# Redesigning an antibody against an aromatic compounds catabolism protein

The target is an aromatic compounds catabolism protein from Rhodospirillales.

Target sequence: MSSSDEPIDVADLVGFSAHLDLHLVEWSENFARMEVKVRGIHLNRSGIVHGGLYATLLDAAAGYTGVWTPPGADPKRAITLSLTTNYLGKTAAGKVICTSRCIGGGRSIFYAEGSVHDDQGQLLATGQSTHRIRTTWVPPAAEEASS

Starting antibody Fv, with heavy (H:) and light (L:) chains each numbered sequentially: VH: QVQLQQSGAELVKPGASVKLSCKASGYTFAYADMYWVKQRPGQGLEWIGEILPRRGTTNFNEKFKSKATLTVDKSSSTAYMQLSSLTSEDSAVYYCTRRLVNDYWGQGTLVTVSA VL: DIQMTQSPASLSVSVGETVTITCRASENINKLLAWYQQKQGKSPQLLVYAASRLADGVPSRFSGSGSGTQYSLKINSLQSEDFGSYYCQHLYGNPSTFGGGTKLEIK

Folding the sequences together gives this model.
């Protein structure tokens, strides 16, 4: 029943992240936390979580950290310029949790670091990334929602 | 086994300071933020602030910024909160909780400020 | 600051009844909301996160729903172990404020 004219909120996950069933669970200035419950689509052929899922979480969570806006403010988006990931552990089930923090930047560029954990809190991966802020971002036209 | 073990109850005088501890075990301490939460007797919950052990970086509820100081000792996996210039308004139970899954809370530390 | 208005403040109910607790946020919080249960003398325990997702080990009689500024926790077929206090918390910006709480008493 959504109107074809409603824009997609920056906090809503779409496309690749939504397909992977990622969830934003906390978002504040310079901080984001995302989670996913492991399902078959997340596993590699050896039956453990694909390293690409960790990179996706690191990329997605980091992108939120520099663009938090208070309610009512104009939305912003980030574009990832680089992401470096270290893979440190493995898991095959349960939840995977990514926390990311903006650690510096200027008016149009920010840097983030993040970590990925299993549901016991053991470290699975770390990442550092650089992002560009798009302050003129306009939500996609609602033509997709009207199809 | 994830555990957050908090220090014991404190009875303190107005104007004094107290340092509460929260010892973590069973997870990668350095990479998970630690929250602190206040609950006055019979009252609701208030978020105080947080610390990321790896960097020592903190973020506070503005209401508590001059009241609370957060630190960590990574070698003992222990987070600390010091409360300064205590008044009767500071009498409360204080909880630590990790900001990873929010399903592990310490048992709470009762602070009683009494002349 | 984003304020959370939780209602009712208290509720007396019998085992087997269905209970709904509500939280209203002063601003859109984008489903970034958690529910906690606190039993007398114990620390809070997470029940629901991201507005509608159950924490591990939470019985299916608990459910969360809502979006925007309006959120609910529902307990179907209340059990005796469900009494205690319930709190919502938004996780959209600092401070991450809590609702005032709902004390659930078993009649």
């Amino acid at each position: 029943m959504s109107s074809s004219d409603e824009p997609i909120d920056v906090a809503d996950l779409v496309g690749f992240s939504a397909h992977l069933d990622l969830h934003l669970v906390e978002w504040s200035e310079n901080f984001a936390r995302m989670e996913v419950k492991v399902r078959g689509i997340h596993l590699n052929r050896s039956g453990i979580v694909h390293g690409g899922l960790y990179a996706t979480l690191l990329d997605a969570a980091a992108g939120y950290t520099g663009v938090w806006t208070p309610p009512g403010a104009d939305p912003k988006r980030a574009i990832t310029l680089s992401l470096t990931t270290n893979y440190l552990g493995k898991t095959a089930a349960g939840k995977v949790i990514c926390t990311s923090r903006c650690i510096g930047g200027g008016r149009s560029i920010f840097y983030a670091e993040g970590s990925v954990h299993d549901d016991q809190g053991q470290l699975l991966a770390t990442g550092q990334s650089t992002h560009r802020i798009r302050t003129t971002w306009v939500p996609p036209a609602a033509e997709e929602a009207s199809s | 086994q994830v555990q957050l073990q908090q220090s014991g109850a404190e009875l303190v005088k107005p104007g004094a300071s107290v340092k509460l501890s929260c010892k973590a075990s069973g997870y990668t301490f350095a990479y998970a933020d630690m929250y602190w939460v206040k609950q006055r007797p019979g009252q609701g919950l208030e978020w105080i602030g947080e610390i990321l052990p790896r960097r020592g970086t903190t973020n506070f509820n503005e209401k508590f910024k001059s009241k609370a100081t957060l630190t960590v000792d990574k070698s003992s996996s222990t987070a600390y909160m010091q409360l300064s210039s205590l008044t009767s308004e500071d009498s409360a139970v204080y909880y630590c909780t990790r900001r990873l899954v929010n399903d592990y809370w310490g048992q709470g530390t009762l602070v009683t400020v009494s002349a | 600051d984003i304020q959370m208005t939780q209602s009712p403040a208290s509720l007396s109910v019998s085992v087997g009844e269905t209970v709904t607790i509500t939280c209203r946020a002063s601003e859109n919080i984008n489903k970034l909301l958690a529910w906690y249960q606190q039993k007398q003398g114990k620390s809070p325990q997470l029940l629901v996160y991201a507005a509608s997702r159950l924490a591990d080990g939470v019985p299916s009689r608990f459910s969360g729903s809502g979006s925007g500024t309006q959120y609910s926790l529902k307990i179907n077929s209340l059990q005796s172990e469900d009494f205690g206090s319930y709190y919502c918390q938004h996780l959209y910006g600092n401070p991450s404020t809590f609702g005032g709480g709902t004390k659930l008493e078993i009649k």

All structures and binding effects here are computed, not measured, and may be mistaken.

## Round 1: H:Y31F

What does removing a hydroxyl in CDR-H1 do?

Result: Predicted binding is sharply reduced. H:Y31 rests against the target's S115, L123 and T126, while the variant has no reliable pose. Phenylalanine keeps the ring, so those contacts don't explain the loss.

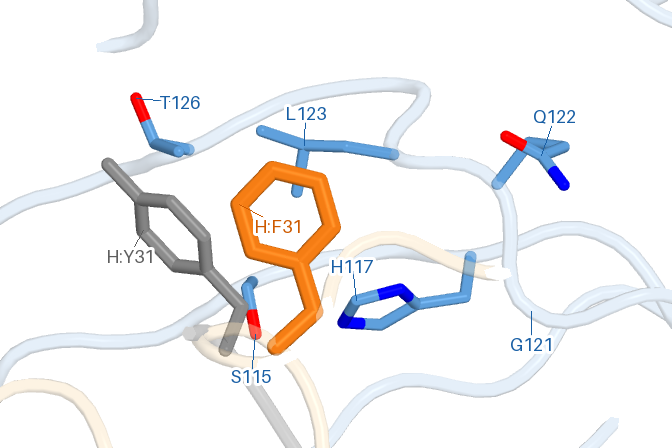
H:Y31F overlaid on the earlier pose near S115, L123 and T126, with the old side chain gray, the new one orange and target residues blue. Only one of the repeated predictions is pictured each time, with dashes for its possible hydrogen bonds; a bond that most other predictions lack is treated as absent in the text.

## Round 2: H:Y27F, H:R98D and L:D56N

How do changes across three loops combine?

Result: They cause a large predicted loss. Originally H:Y27 touches G121, H:R98 hydrogen-bonds to the Q120 backbone, and L:D56 sits near the like-charged D119. The variant cannot be placed confidently. Aspartate cannot replace arginine as a hydrogen-bond donor, but no change is isolated.

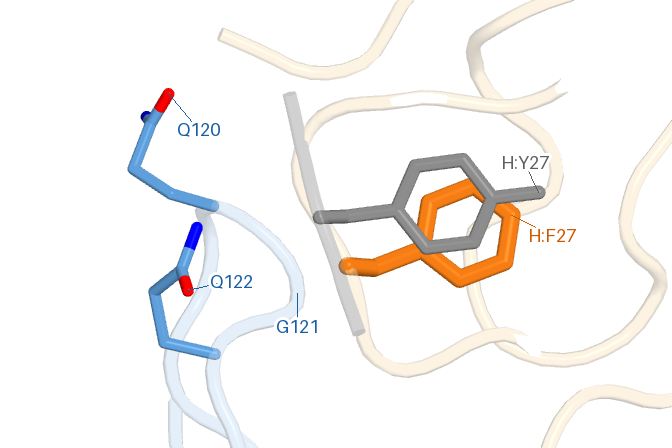
H:Y27F overlaid on the earlier pose beside Q120, G121 and Q122.

## Round 3: H:N102K

What happens when CDR-H3 gains a lysine?

Result: The change is predicted to impair binding severely. H:N102 has no lasting target contact, so the variant's uncertain pose has no obvious cause at the interface.

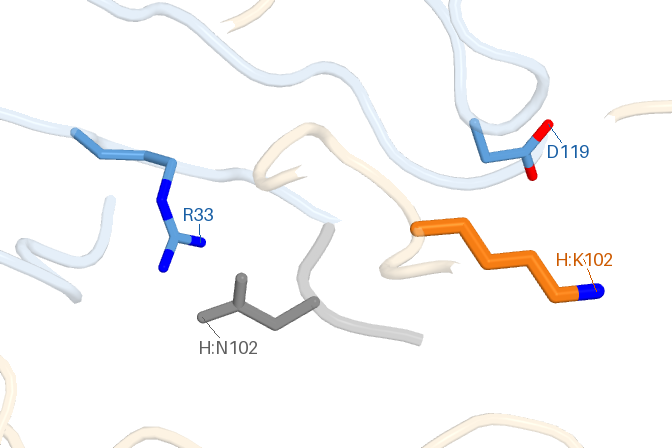
H:N102K overlaid on the earlier pose near R33 and D119.

## Round 4: H:T28S

Does a methyl group in CDR-H1 matter?

Result: Predicted binding is essentially unchanged. Serine gives up threonine's packing against L123 but keeps the hydrogen bonds to the G121 and L123 backbone, suggesting the methyl is dispensable. The starting design remains the running best.

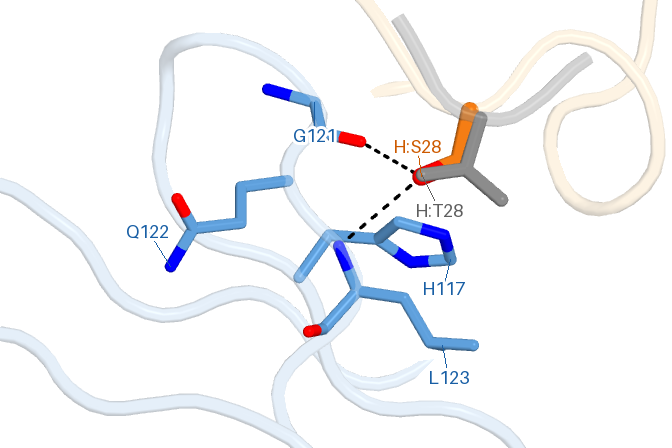
H:T28S beside H117, G121, Q122 and L123.

## Round 5: H:R54L

How does leucine compare with arginine in CDR-H2?

Result: The predicted loss is large, and no dependable pose emerges. H:R54 forms a salt bridge with E113 that leucine cannot make, probably depriving this acidic spot of an important partner.

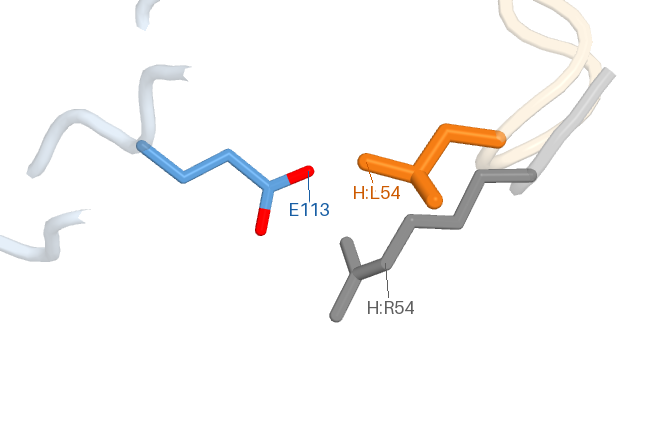
H:R54L overlaid on the earlier pose near E113.

## Round 6: L:Y92G

What follows from removing a CDR-L3 side chain?

Result: Predicted binding falls steeply. L:Y92 lies against W27, W68 and P71 and hydrogen-bonds to the T69 backbone. Glycine offers no ring to this hydrophobic patch, which may be why the model finds no convincing placement.

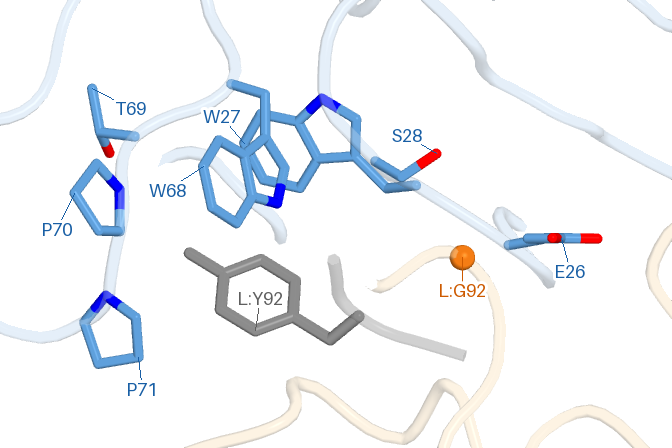
L:Y92G overlaid on the earlier pose by W27, W68, T69 and P71.

## Round 7: L:N30F

What does a ring in CDR-L1 do?

Result: Predicted binding stays about level. Asparagine touches only A11, whereas phenylalanine also reaches D9 and V10. Covering more of this target loop apparently adds little, and the change is dropped.

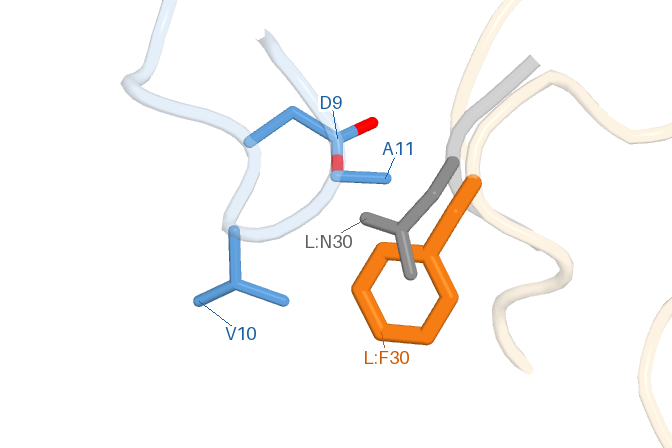
L:N30F beside D9, V10 and A11.

## Round 8: H:D33L and H:R55Y

What if two charged residues become neutral?

Result: The pair is predicted to improve binding and gives a new running best. In CDR-H1, position 33 trades a salt bridge with R101 for hydrophobic contact with F31. In CDR-H2, H:Y55 still lies against E113, with a hydrogen bond replacing the salt bridge. L:R53 also pairs with E35. Better packing may outweigh the lost charges, though neither change can claim the gain alone.

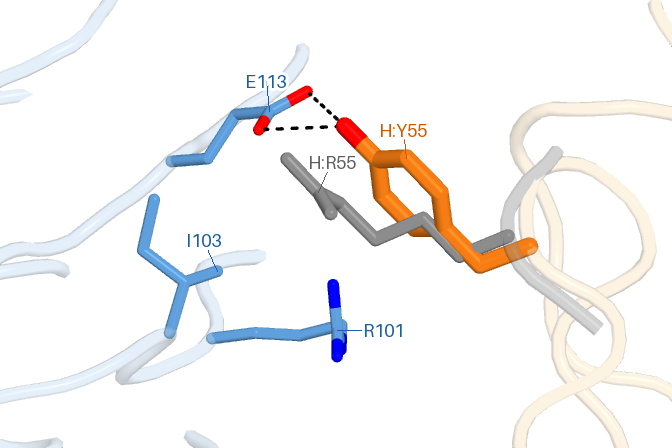
H:R55Y near R101, I103 and E113.

## Round 9: H:T28D

How does an acid fare in CDR-H1?

Result: Predicted binding is reduced. Aspartate touches H117 but loses threonine's hydrogen bonds to G121 and L123, and H:G26 lets go of Q122. Since serine was tolerated, a small hydroxyl side chain seems to suit this stretch of target backbone.

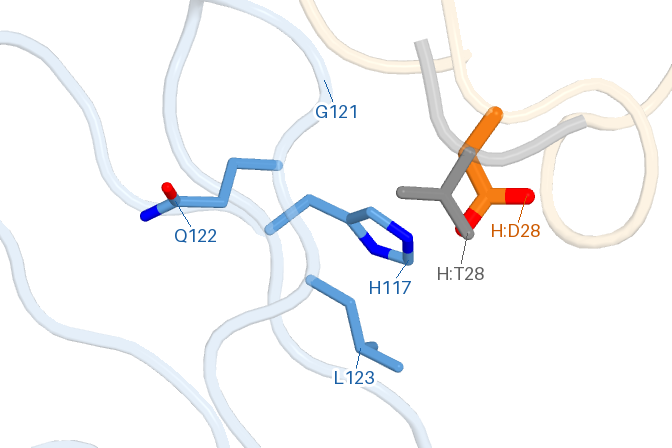
H:T28D beside H117, G121, Q122 and L123.

## Round 10: L:N94H

What does histidine do in CDR-L3?

Result: There is no clear predicted change, so it is not kept. Histidine settles against S28, which asparagine only grazes, and L:K31 pairs with D12. Lost heavy-chain packing against L123, T126 and E113 may offset this.

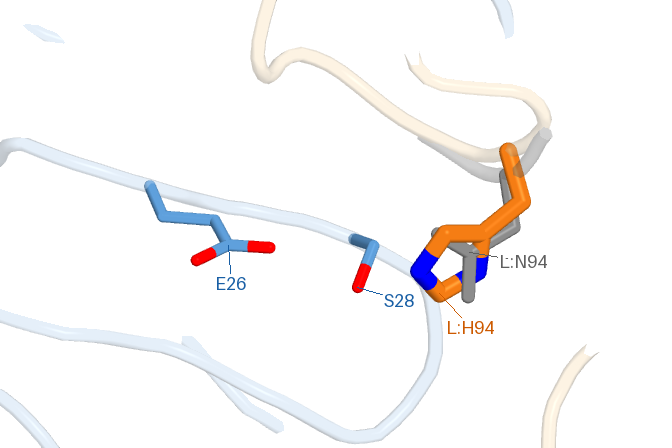
L:N94H near E26 and S28.

## Round 11: H:L52F, H:R54Y and L:N94R

What comes of two rings in CDR-H2 and an arginine in CDR-L3?

Result: Predicted binding is greatly reduced, with no trustworthy pose. H:L52 and L:N94 only skim R101 and S28, respectively. Losing the H:R54 salt bridge to E113 is a plausible cause, given round 5, but the other changes may contribute.

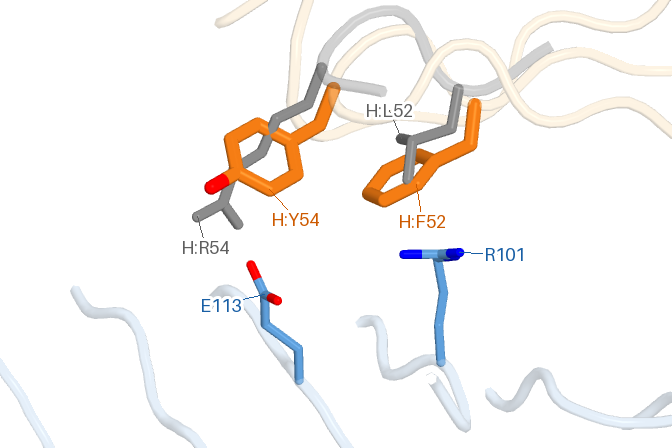
H:R54Y and H:L52F overlaid on the earlier pose near R101 and E113.

## Round 12: L:Y49M and L:G93I

How do these framework and CDR-L3 changes combine?

Result: Together they are predicted to impair binding badly, and the pose becomes uncertain. L:Y49 contacts V25 and hydrogen-bonds to E35 and K95, using a hydroxyl that methionine lacks. L:G93 makes a backbone hydrogen bond with W27, which bulky isoleucine might disturb. Either could be responsible.

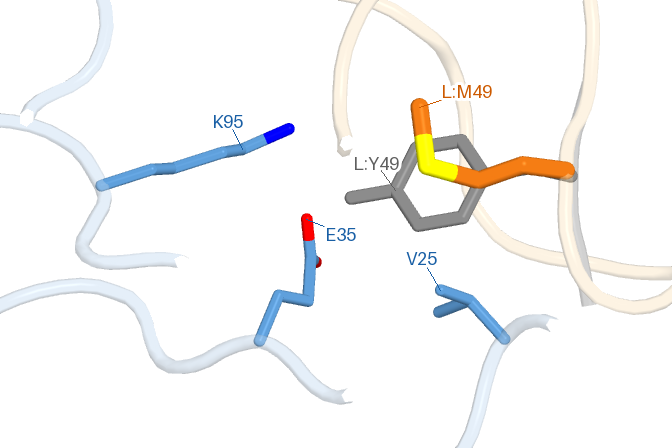
L:Y49M overlaid on the earlier pose near V25, E35 and K95.

## Round 13: H:L52Y

What does tyrosine do at this CDR-H2 position?

Result: Predicted binding is improved, making this the running best. Leucine hardly reaches R101, but tyrosine lies against it, and aromatic rings are good partners for arginine's flat, charged end. H:T28 also gains a hydrogen bond to Q122.

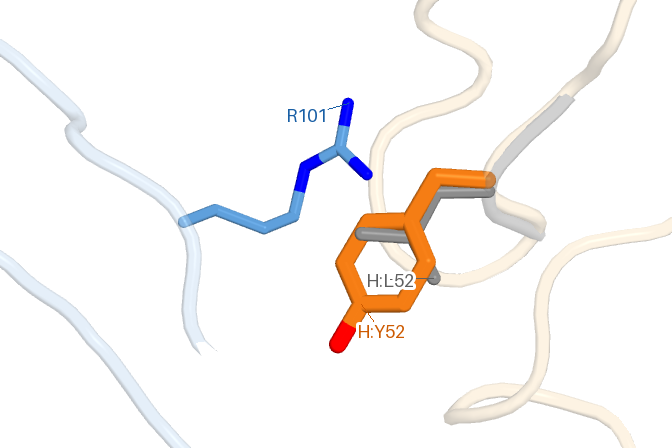
H:L52Y beside R101.

## Round 14: H:Y55R and L:S96L

What if arginine returns to CDR-H2 while CDR-L3 gains a leucine?

Result: A large predicted loss follows. H:R55 regains its salt bridge with E113, and L:L96 brushes E26 and S28, where serine had no steady contact. Meanwhile H:R99 loses its salt bridge with E26, and H:T28 and H:L100 lose hydrogen bonds to Q122 and R33.

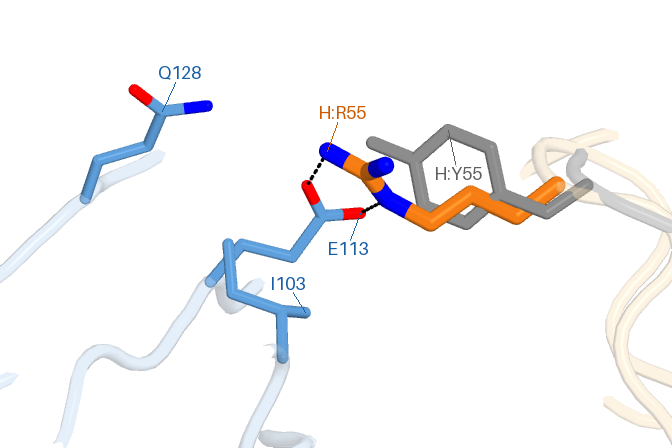
H:Y55R near I103, E113 and Q128.

## Round 15: H:Y55R

How does the arginine fare alone?

Result: Predicted binding again drops sharply, so round 14's loss need not involve L:S96L. Arginine pairs with E113 and touches I103, while the H:T28 bond to Q122 disappears. The contacts hardly explain so large a drop. Perhaps, with H:R54 already serving E113, a neutral ring fits better than a second positive charge.

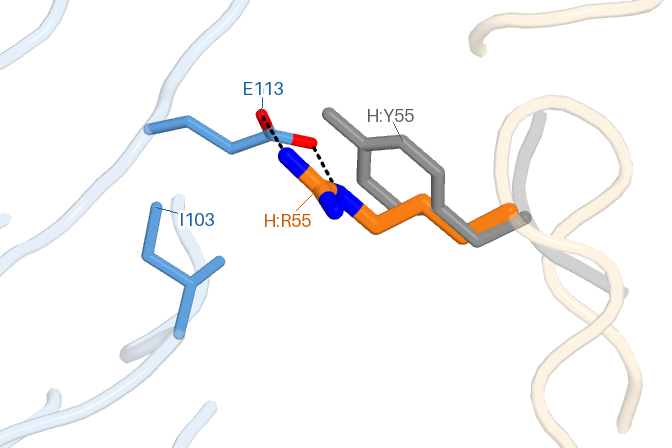
H:Y55R beside I103 and E113.

## Round 16: H:R99G, H:V101G and L:Y92F

What happens with two glycines in CDR-H3 and one less hydroxyl in CDR-L3?

Result: The trio yields a predicted gain and is kept. Removing H:R99 sacrifices a salt bridge with E26 but also takes a positive charge away from R33. H:V101's packing against K95, I97 and D119 goes too, and both glycines only graze the target. L:F92 loses the T69 hydrogen bond but still covers W27, W68 and P71. Elsewhere, L:D56 pairs with K37 and H:R98 bonds to the D119 backbone. Less repulsion and a more flexible loop may help, but the changes were not tested separately.

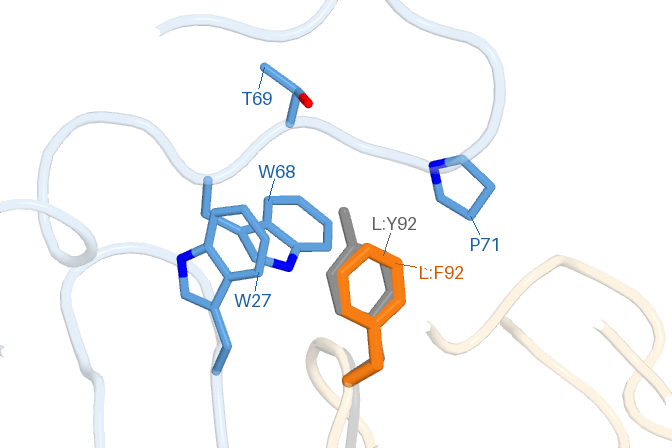
L:Y92F beside W27, W68, T69 and P71.

## The final design

The best design overall comes from round 16 and carries H:D33L, H:L52Y, H:R55Y, H:R99G, H:V101G and L:Y92F. Its modelled interface is confident, and predicted binding is far better than at the start.

Final sequences: VH: QVQLQQSGAELVKPGASVKLSCKASGYTFAYALMYWVKQRPGQGLEWIGEIYPRYGTTNFNEKFKSKATLTVDKSSSTAYMQLSSLTSEDSAVYYCTRGLGNDYWGQGTLVTVSA VL: DIQMTQSPASLSVSVGETVTITCRASENINKLLAWYQQKQGKSPQLLVYAASRLADGVPSRFSGSGSGTQYSLKINSLQSEDFGSYYCQHLFGNPSTFGGGTKLEIK

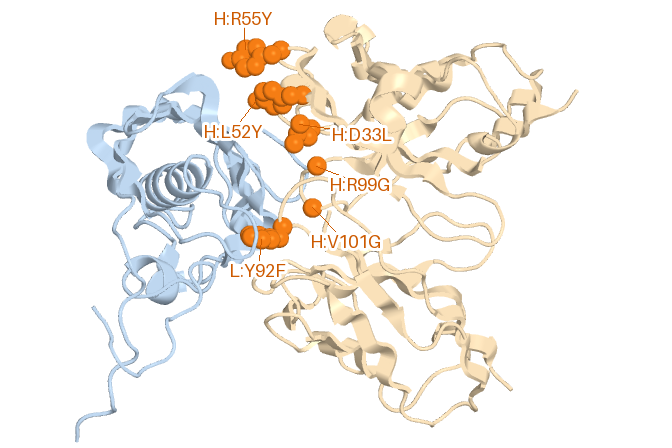
The final complex, with the target pale blue, the binder pale orange and changed side chains as orange spheres.

## What this target wants

The predictions favor aromatic rings at several sites: H:Y52 against R101, H:Y55 against E113, H:Y31 over S115, L123 and T126, and tyrosine or phenylalanine at L:92 against W27, W68 and P71. They also favor arginine at H:54 to pair with E113, and threonine or serine at H:28 to meet the G121 and L123 backbone.

The final model keeps backbone hydrogen bonds from L:L91 and L:G93 to W27. Leucine at H:33, against F31, and glycines at H:99 and H:101 are supported only as parts of combinations.

The predictions argue against removing the H:Y31 hydroxyl, the H:R54 charge or the ring at L:92, and against aspartate at H:28, lysine at H:102 or a return to arginine at H:55. Extra contact at L:30 or L:94 brings no clear predicted benefit.